A small helical binder must pay for the water it displaces, covering greasy surface without stranding polar groups. The protease Prp, a ribosomal processing cysteine protease from a Bacillota bacterium, poses this problem at a site where leucines and a valine lie among glycines, a serine and acidic side chains.

Target sequence: MLGYRIHQRLIISATFVEKNGKFISLEVNGHAGSGPYGHDLVCAAVSGILLGGLNNLQDGDQNYKSEVKEGHVYLEALKEVSEHDYIVLETIEKQIESVASSYPKNVRLERKHK

Starting binder: MDKVMLTVVFAKAVVSGAETEEEARRALEAIKSAQAHRLTPEQLRELERRFAEILEEFREELRRAQ

The two are predicted to dock like this:
Amino acid sequence: MLGYRIHQRLIISATFVEKNGKFISLEVNGHAGSGPYGHDLVCAAVSGILLGGLNNLQDGDQNYKSEVKEGHVYLEALKEVSEHDYIVLETIEKQIESVASSYPKNVRLERKHK
Amino acid sequence: MDKVMLTVVFAKAVVSGAETEEEARRALEAIKSAQAHRLTPEQLRELERRFAEILEEFREELRRAQ
């Protein structure tokens, strides 16, 4: 990534999908793999939220489909999530919302209710 | 869940904000130490391999920024 003072914005896009109050999926996309000017503070915050939160899920691999790579984290519930895991996922959402509130040019959070 | 890749994604984000090689190295070691209890020995070896790659990429970026 180049353009120190010309490329001032990194966009991390987080999308949470629920149906009838039940978690369906989350997806986080972004191009903040590196920043020559320390722009990755926001990326580190979001990535840290995901690392800690997703590691705290307890329902097991049979409950989730996941894809994890640079610039893309996706998690989908294959069954209704437990109360424990719902709270964890809600905490992830609230923490990302807090980051987006503080850094609206760098993080967008979208909620979809189906 | 790919625990190794989740850790790598976080580590790359942290390292991309580092200003020196020592800062990057300290960050990677701290991340590894914090996650080790969640990983099998095989996963930890993979994480270490990936972290070595991250550090080398960081060194290359520093050289290009001169």

The binder's first helix ran from the target's Val68 and Leu54 across to Asp40, while its second reached Leu51 and Asn55. Each variant was compared with the template, the best design up to that point. All structures and binding effects were computed, and would need testing by experiment.

The first mutation, Met5→Arg, brought a large predicted loss. Methionine had rested against the target's Val68, whereas the variant could not be placed with confidence. A charged group was probably a poor cover for valine.

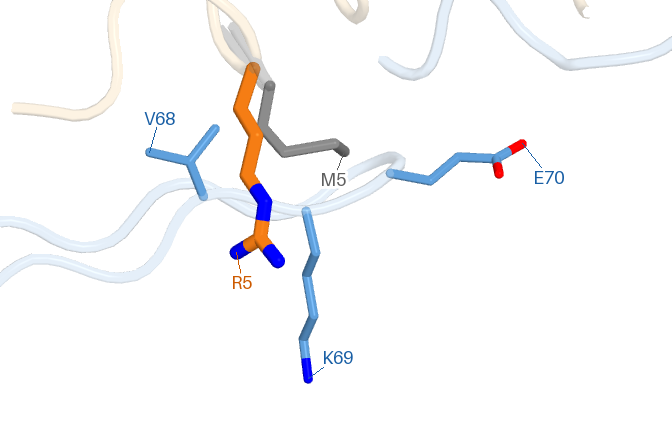
Met5→Arg near the target's Val68, Lys69 and Glu70, with the old side chain gray, the new one orange and target residues blue. Only one of the repeated predictions is pictured each time, with dashes for its possible hydrogen bonds; the discussion ignores those that don't recur across predictions.

Gly17→Leu with Arg38→His gave a predicted gain and became the template. Glycine, at the end of the first helix, had only grazed the target; leucine reached its His39, Asp40 and Leu41. Histidine stayed against the target's Asn55 but lacked arginine's hydrogen bond to that backbone. The added nonpolar surface may have helped, although neither mutation was tested alone.

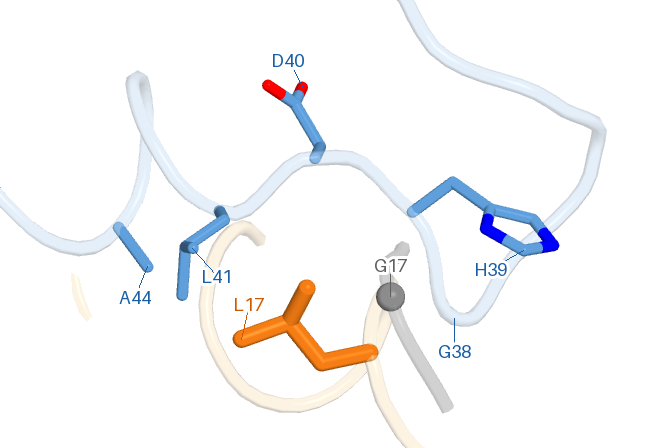
Gly17→Leu beside the target's His39, Asp40 and Leu41.

Combining Glu19→Phe and Ala65→Gly led to a predicted loss. Neither original residue had a steady target contact, and only the new phenylalanine found one, at His39. Glycine may have loosened the third helix, or the loop may have preferred a soluble residue.

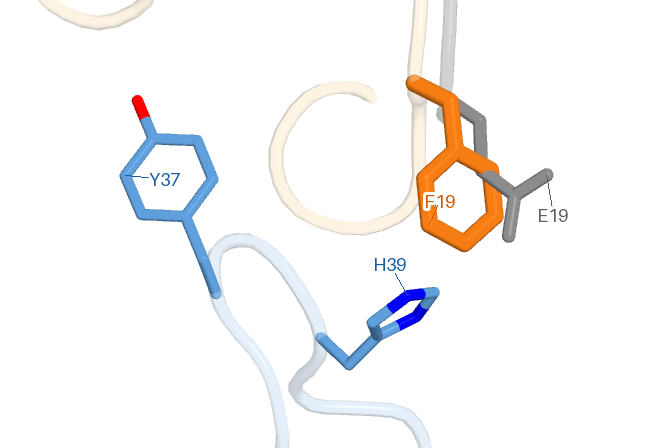
Glu19→Phe with the target's Tyr37 and His39.

Phe58→Ile also registered a predicted loss. Neither residue at this third-helix position steadily touched the target, though the binder's Met1 left the target's Ser66. The contacts explained little; the binder's own core may have been disturbed.

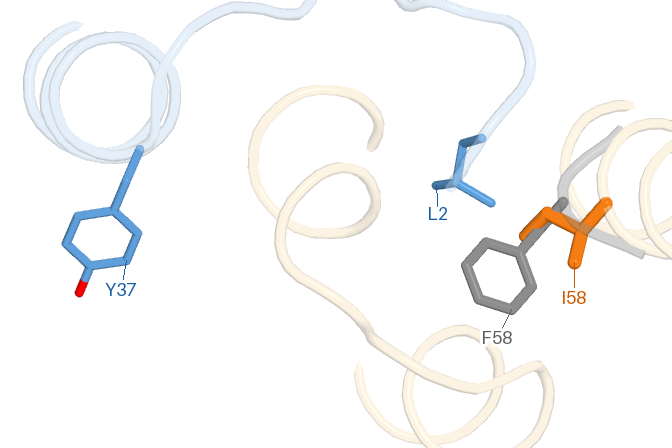
Phe58→Ile with the target's Leu2 and Tyr37.

For Phe10→Leu with Ala18→Asn, the predicted loss was large, and no reliable complex emerged. The ring had covered the target's Ser47, Gly48 and Leu51, while Ala18 sat in a loop without a lasting partner. Glycine leaves a shallow surface that may suit a flat ring better than branched leucine, but the loop mutation could also have contributed.

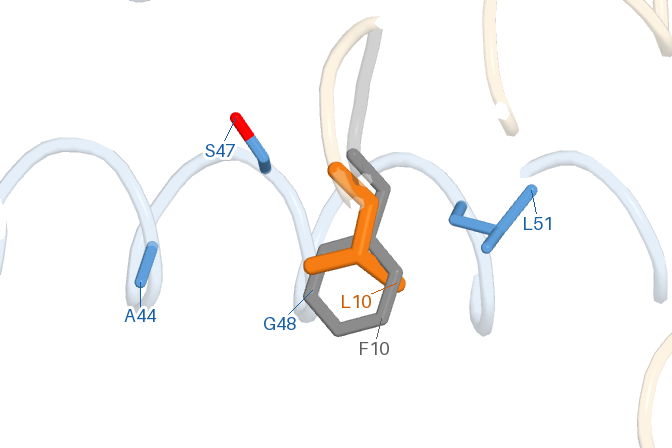
Phe10→Leu over the target's Ser47, Gly48 and Leu51.

Met1→Tyr produced a heavy predicted loss. The terminal methionine had touched the target's Ser66 and made a backbone hydrogen bond to Asp61. With tyrosine the binding geometry was uncertain, leaving open whether the ring or its hydroxyl was responsible.

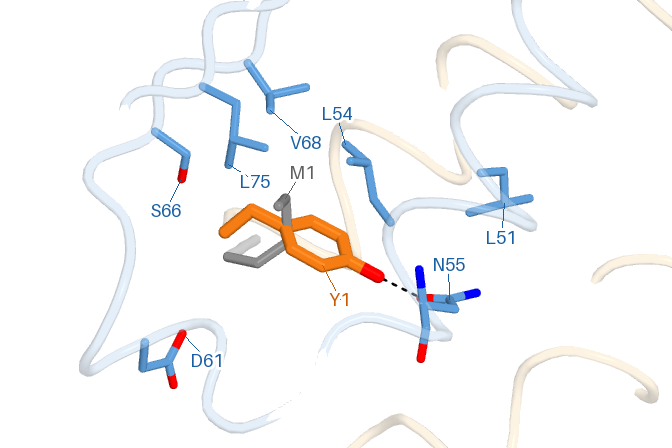
Met1→Tyr near the target's Leu54, Asp61 and Ser66.

A large predicted loss followed Leu17→Tyr. Tyrosine retained the target's Asp40 and Leu41 but not His39. The binder's Ser16 gained a hydrogen bond to Asp40, yet its Leu6 came away from the target's Leu51, suggesting that the bulkier side chain shifted the whole helix.

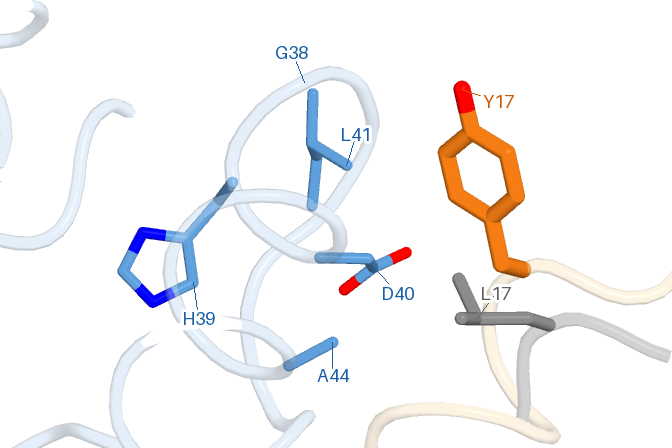
Leu17→Tyr beside the target's His39, Asp40 and Leu41.

Leu6→Met together with His38→Gln caused a steep predicted loss. Leu6 had nestled among the target's Leu50, Leu51, Leu54 and Val68, and His38 had lain against Asn55. The variant had no dependable placement. Flexible methionine may have fitted less snugly, but the two effects could not be separated.

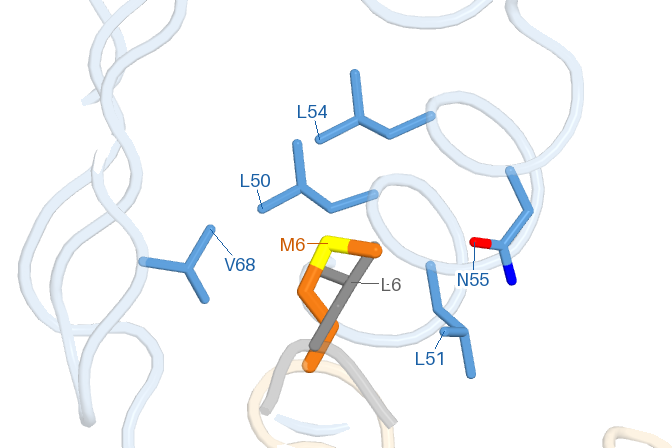
Leu6→Met among the target's Leu50, Leu51, Leu54 and Val68.

Leu6→Ala, made alone, likewise gave a large predicted loss and an unresolved binding mode. A methyl group could hardly span the target's leucine cluster and Val68, so Leu6 appeared to be a hydrophobic anchor.

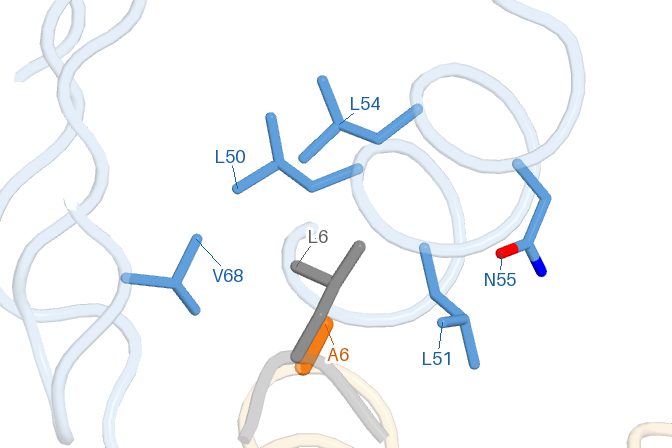
Leu6→Ala facing the target's Leu50, Leu51, Leu54 and Val68.

Phe10→His yielded a predicted gain and was carried forward. Histidine preserved the contacts with the target's Ser47, Gly48 and Leu51, and added hydrogen bonds to Ser47 and the Gly48 backbone. Its compact, flat ring apparently covered the same surface while satisfying polar groups that phenylalanine could not.

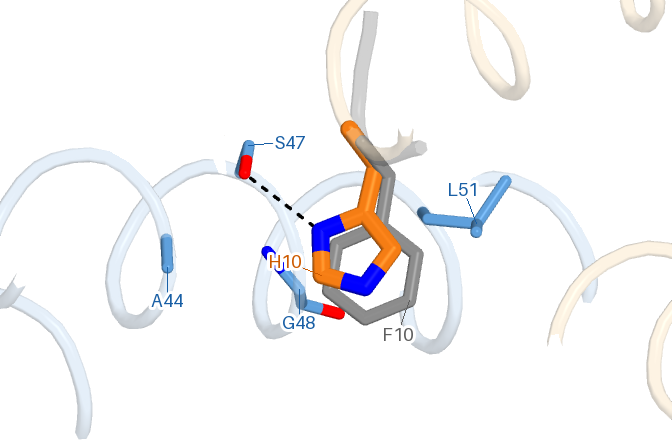
Phe10→His over the target's Ala44, Ser47, Gly48 and Leu51.

Pairing Ala13→Ile with Leu17→Phe resulted in a large predicted loss. Position 13 still met the target's Cys43 and Ala44, and position 17 its Asp40 and Leu41. The binder's Met1 and Val9 picked up the target's Val68 and Glu70, respectively, but His10 lost both its contact and its hydrogen bond with Gly48. Extra bulk at either position may have levered the helix away.

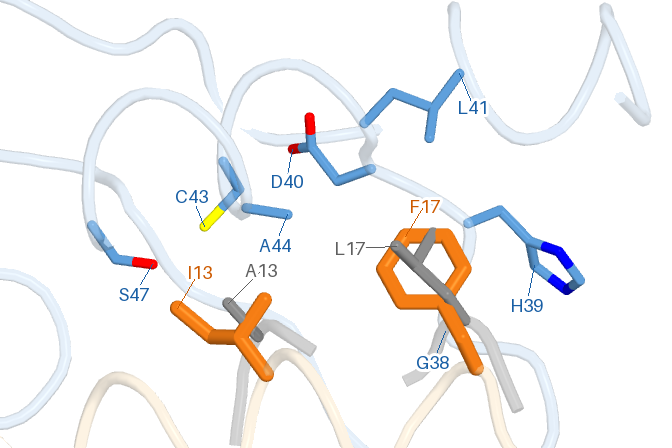
Ala13→Ile and Leu17→Phe along the target's Asp40, Leu41, Cys43 and Ala44.

With Val9→Ile came a predicted gain and a new template. Valine had touched the target's His31; isoleucine instead lay against Lys69 and Glu70. Charged residues also present hydrocarbon segments, which one extra carbon probably helped it reach.

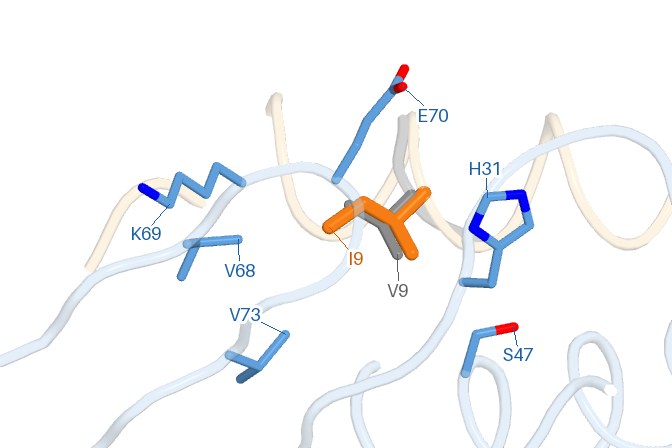
Val9→Ile near the target's His31, Lys69 and Glu70.

The double mutation Ile9→Tyr and His10→Tyr incurred a large predicted loss. Tyr9 moved from the target's Lys69 and Glu70 to Ser47, Gly71 and Val73, while Tyr10 covered histidine's patch without its hydrogen bonds. The binder's Leu6 lost the target's Leu50 and Val68, and Met1 traded Leu54 for Val68. The adjacent rings seemed to unseat the anchor.

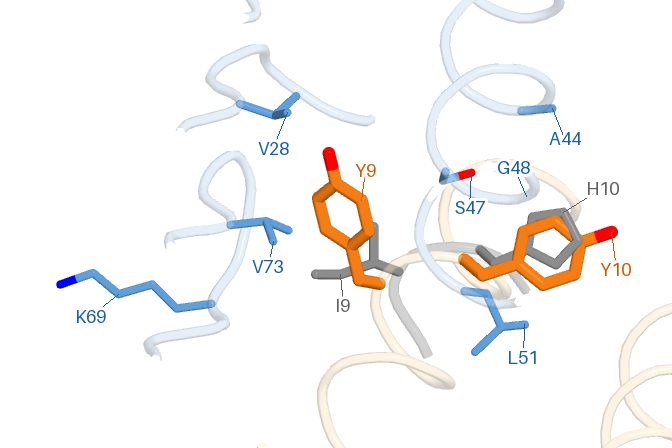
Ile9→Tyr and His10→Tyr with the target's Ser47, Gly48, Leu51, Lys69 and Val73.

Met5→Leu plus Lys12→Ile was another large predicted loss. Leucine kept the target's Val68, but positions 5 and 9 both lost its Lys69. Isoleucine scarcely reached the target's Glu70, with which lysine had formed a salt bridge. Removing that charge pair was a plausible cause, though not an isolated one.

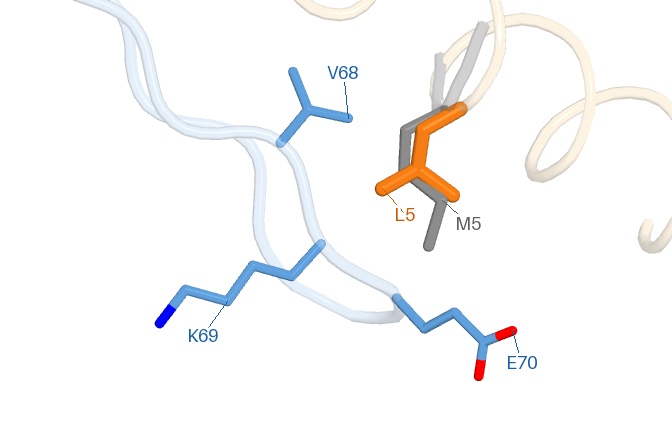
Met5→Leu by the target's Val68, Lys69 and Glu70.

Met1→Phe with Gln35→Tyr returned a predicted gain, and both were kept. Phenylalanine gave up the backbone hydrogen bond to the target's Asp61 but spread from Leu54 onto Asn55 and Val68. Tyrosine dropped glutamine's hydrogen bond to the target's Asn55, retaining Leu51 and adding Gly52. Elsewhere, the binder's Thr7 met Leu51 and its Ser16 bonded to Asp40, while Leu6 left Leu54 and Lys12 lay less closely against Glu70. Broader nonpolar coverage may have outweighed these concessions. The earlier Tyr1 result might thus have reflected its hydroxyl, although the template and accompanying mutation also differed.

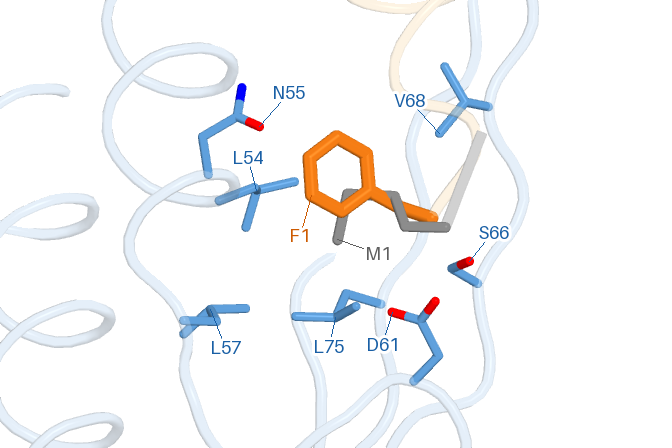
Met1→Phe near the target's Leu54, Asn55, Asp61 and Val68.

Phe1→Ile and His38→Phe together showed a predicted loss. Isoleucine restored the backbone hydrogen bond to the target's Asp61 and touched Leu75, but left Leu54, Asn55 and Val68. Phe38 remained against Asn55, and the binder's Leu6 and Lys12 regained close contact with Leu54 and Glu70, respectively. These recoveries apparently did not offset losing the terminal ring, the polar histidine, or both.

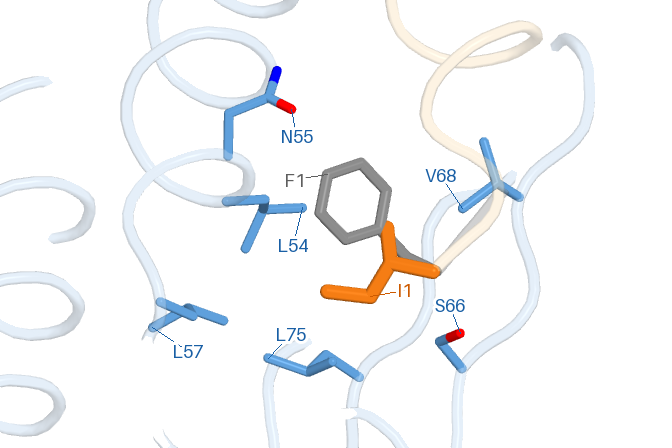
Phe1→Ile with the target's Leu54, Asn55, Val68 and Leu75.

The best design carried Met1→Phe, Val9→Ile, Phe10→His, Gly17→Leu, Gln35→Tyr and Arg38→His. It showed a large predicted gain over the start, with a confidently modelled interface.

Final binder: FDKVMLTVIHAKAVVSLAETEEEARRALEAIKSAYAHHLTPEQLRELERRFAEILEEFREELRRAQ

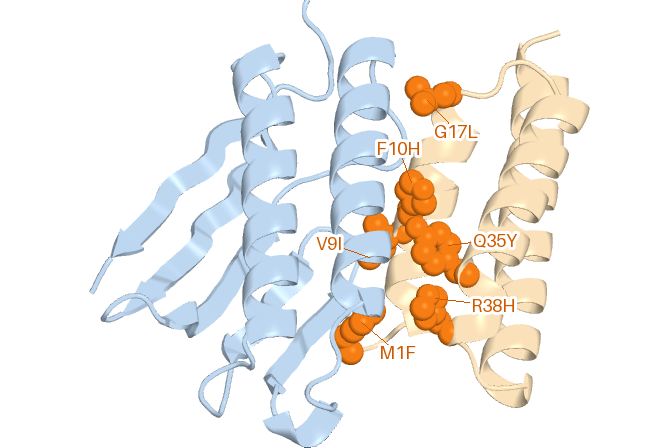
The final complex, with the target pale blue, the binder pale orange and side chains differing from the start as orange spheres.

The predictions favored a closely fitted first helix. Against the target's leucine cluster and Val68, they favored leucine at binder position 6, flanked by methionine at 5 and phenylalanine at 1. Position 10 was best served by histidine, a flat ring able to hydrogen-bond near the target's Ser47 and Gly48. Isoleucine at 9 and lysine at 12 suited its Lys69–Glu70 edge, while small Ala13, polar Ser16 and aliphatic Leu17 followed its helix from Ala44 to Asp40. On the binder's second helix, Tyr35 covered the target's Leu51 and Gly52, and His38 met Asn55. Support for positions 1, 12, 13, 35 and 38 rested largely on paired mutations.

The predictions argued against shrinking Leu6, placing arginine at 5 or tyrosine at 1 or 17, and replacing Phe58 with isoleucine. More tentatively, they disfavored added bulk at 13, neighboring tyrosines at 9 and 10, and removing the salt bridge at 12.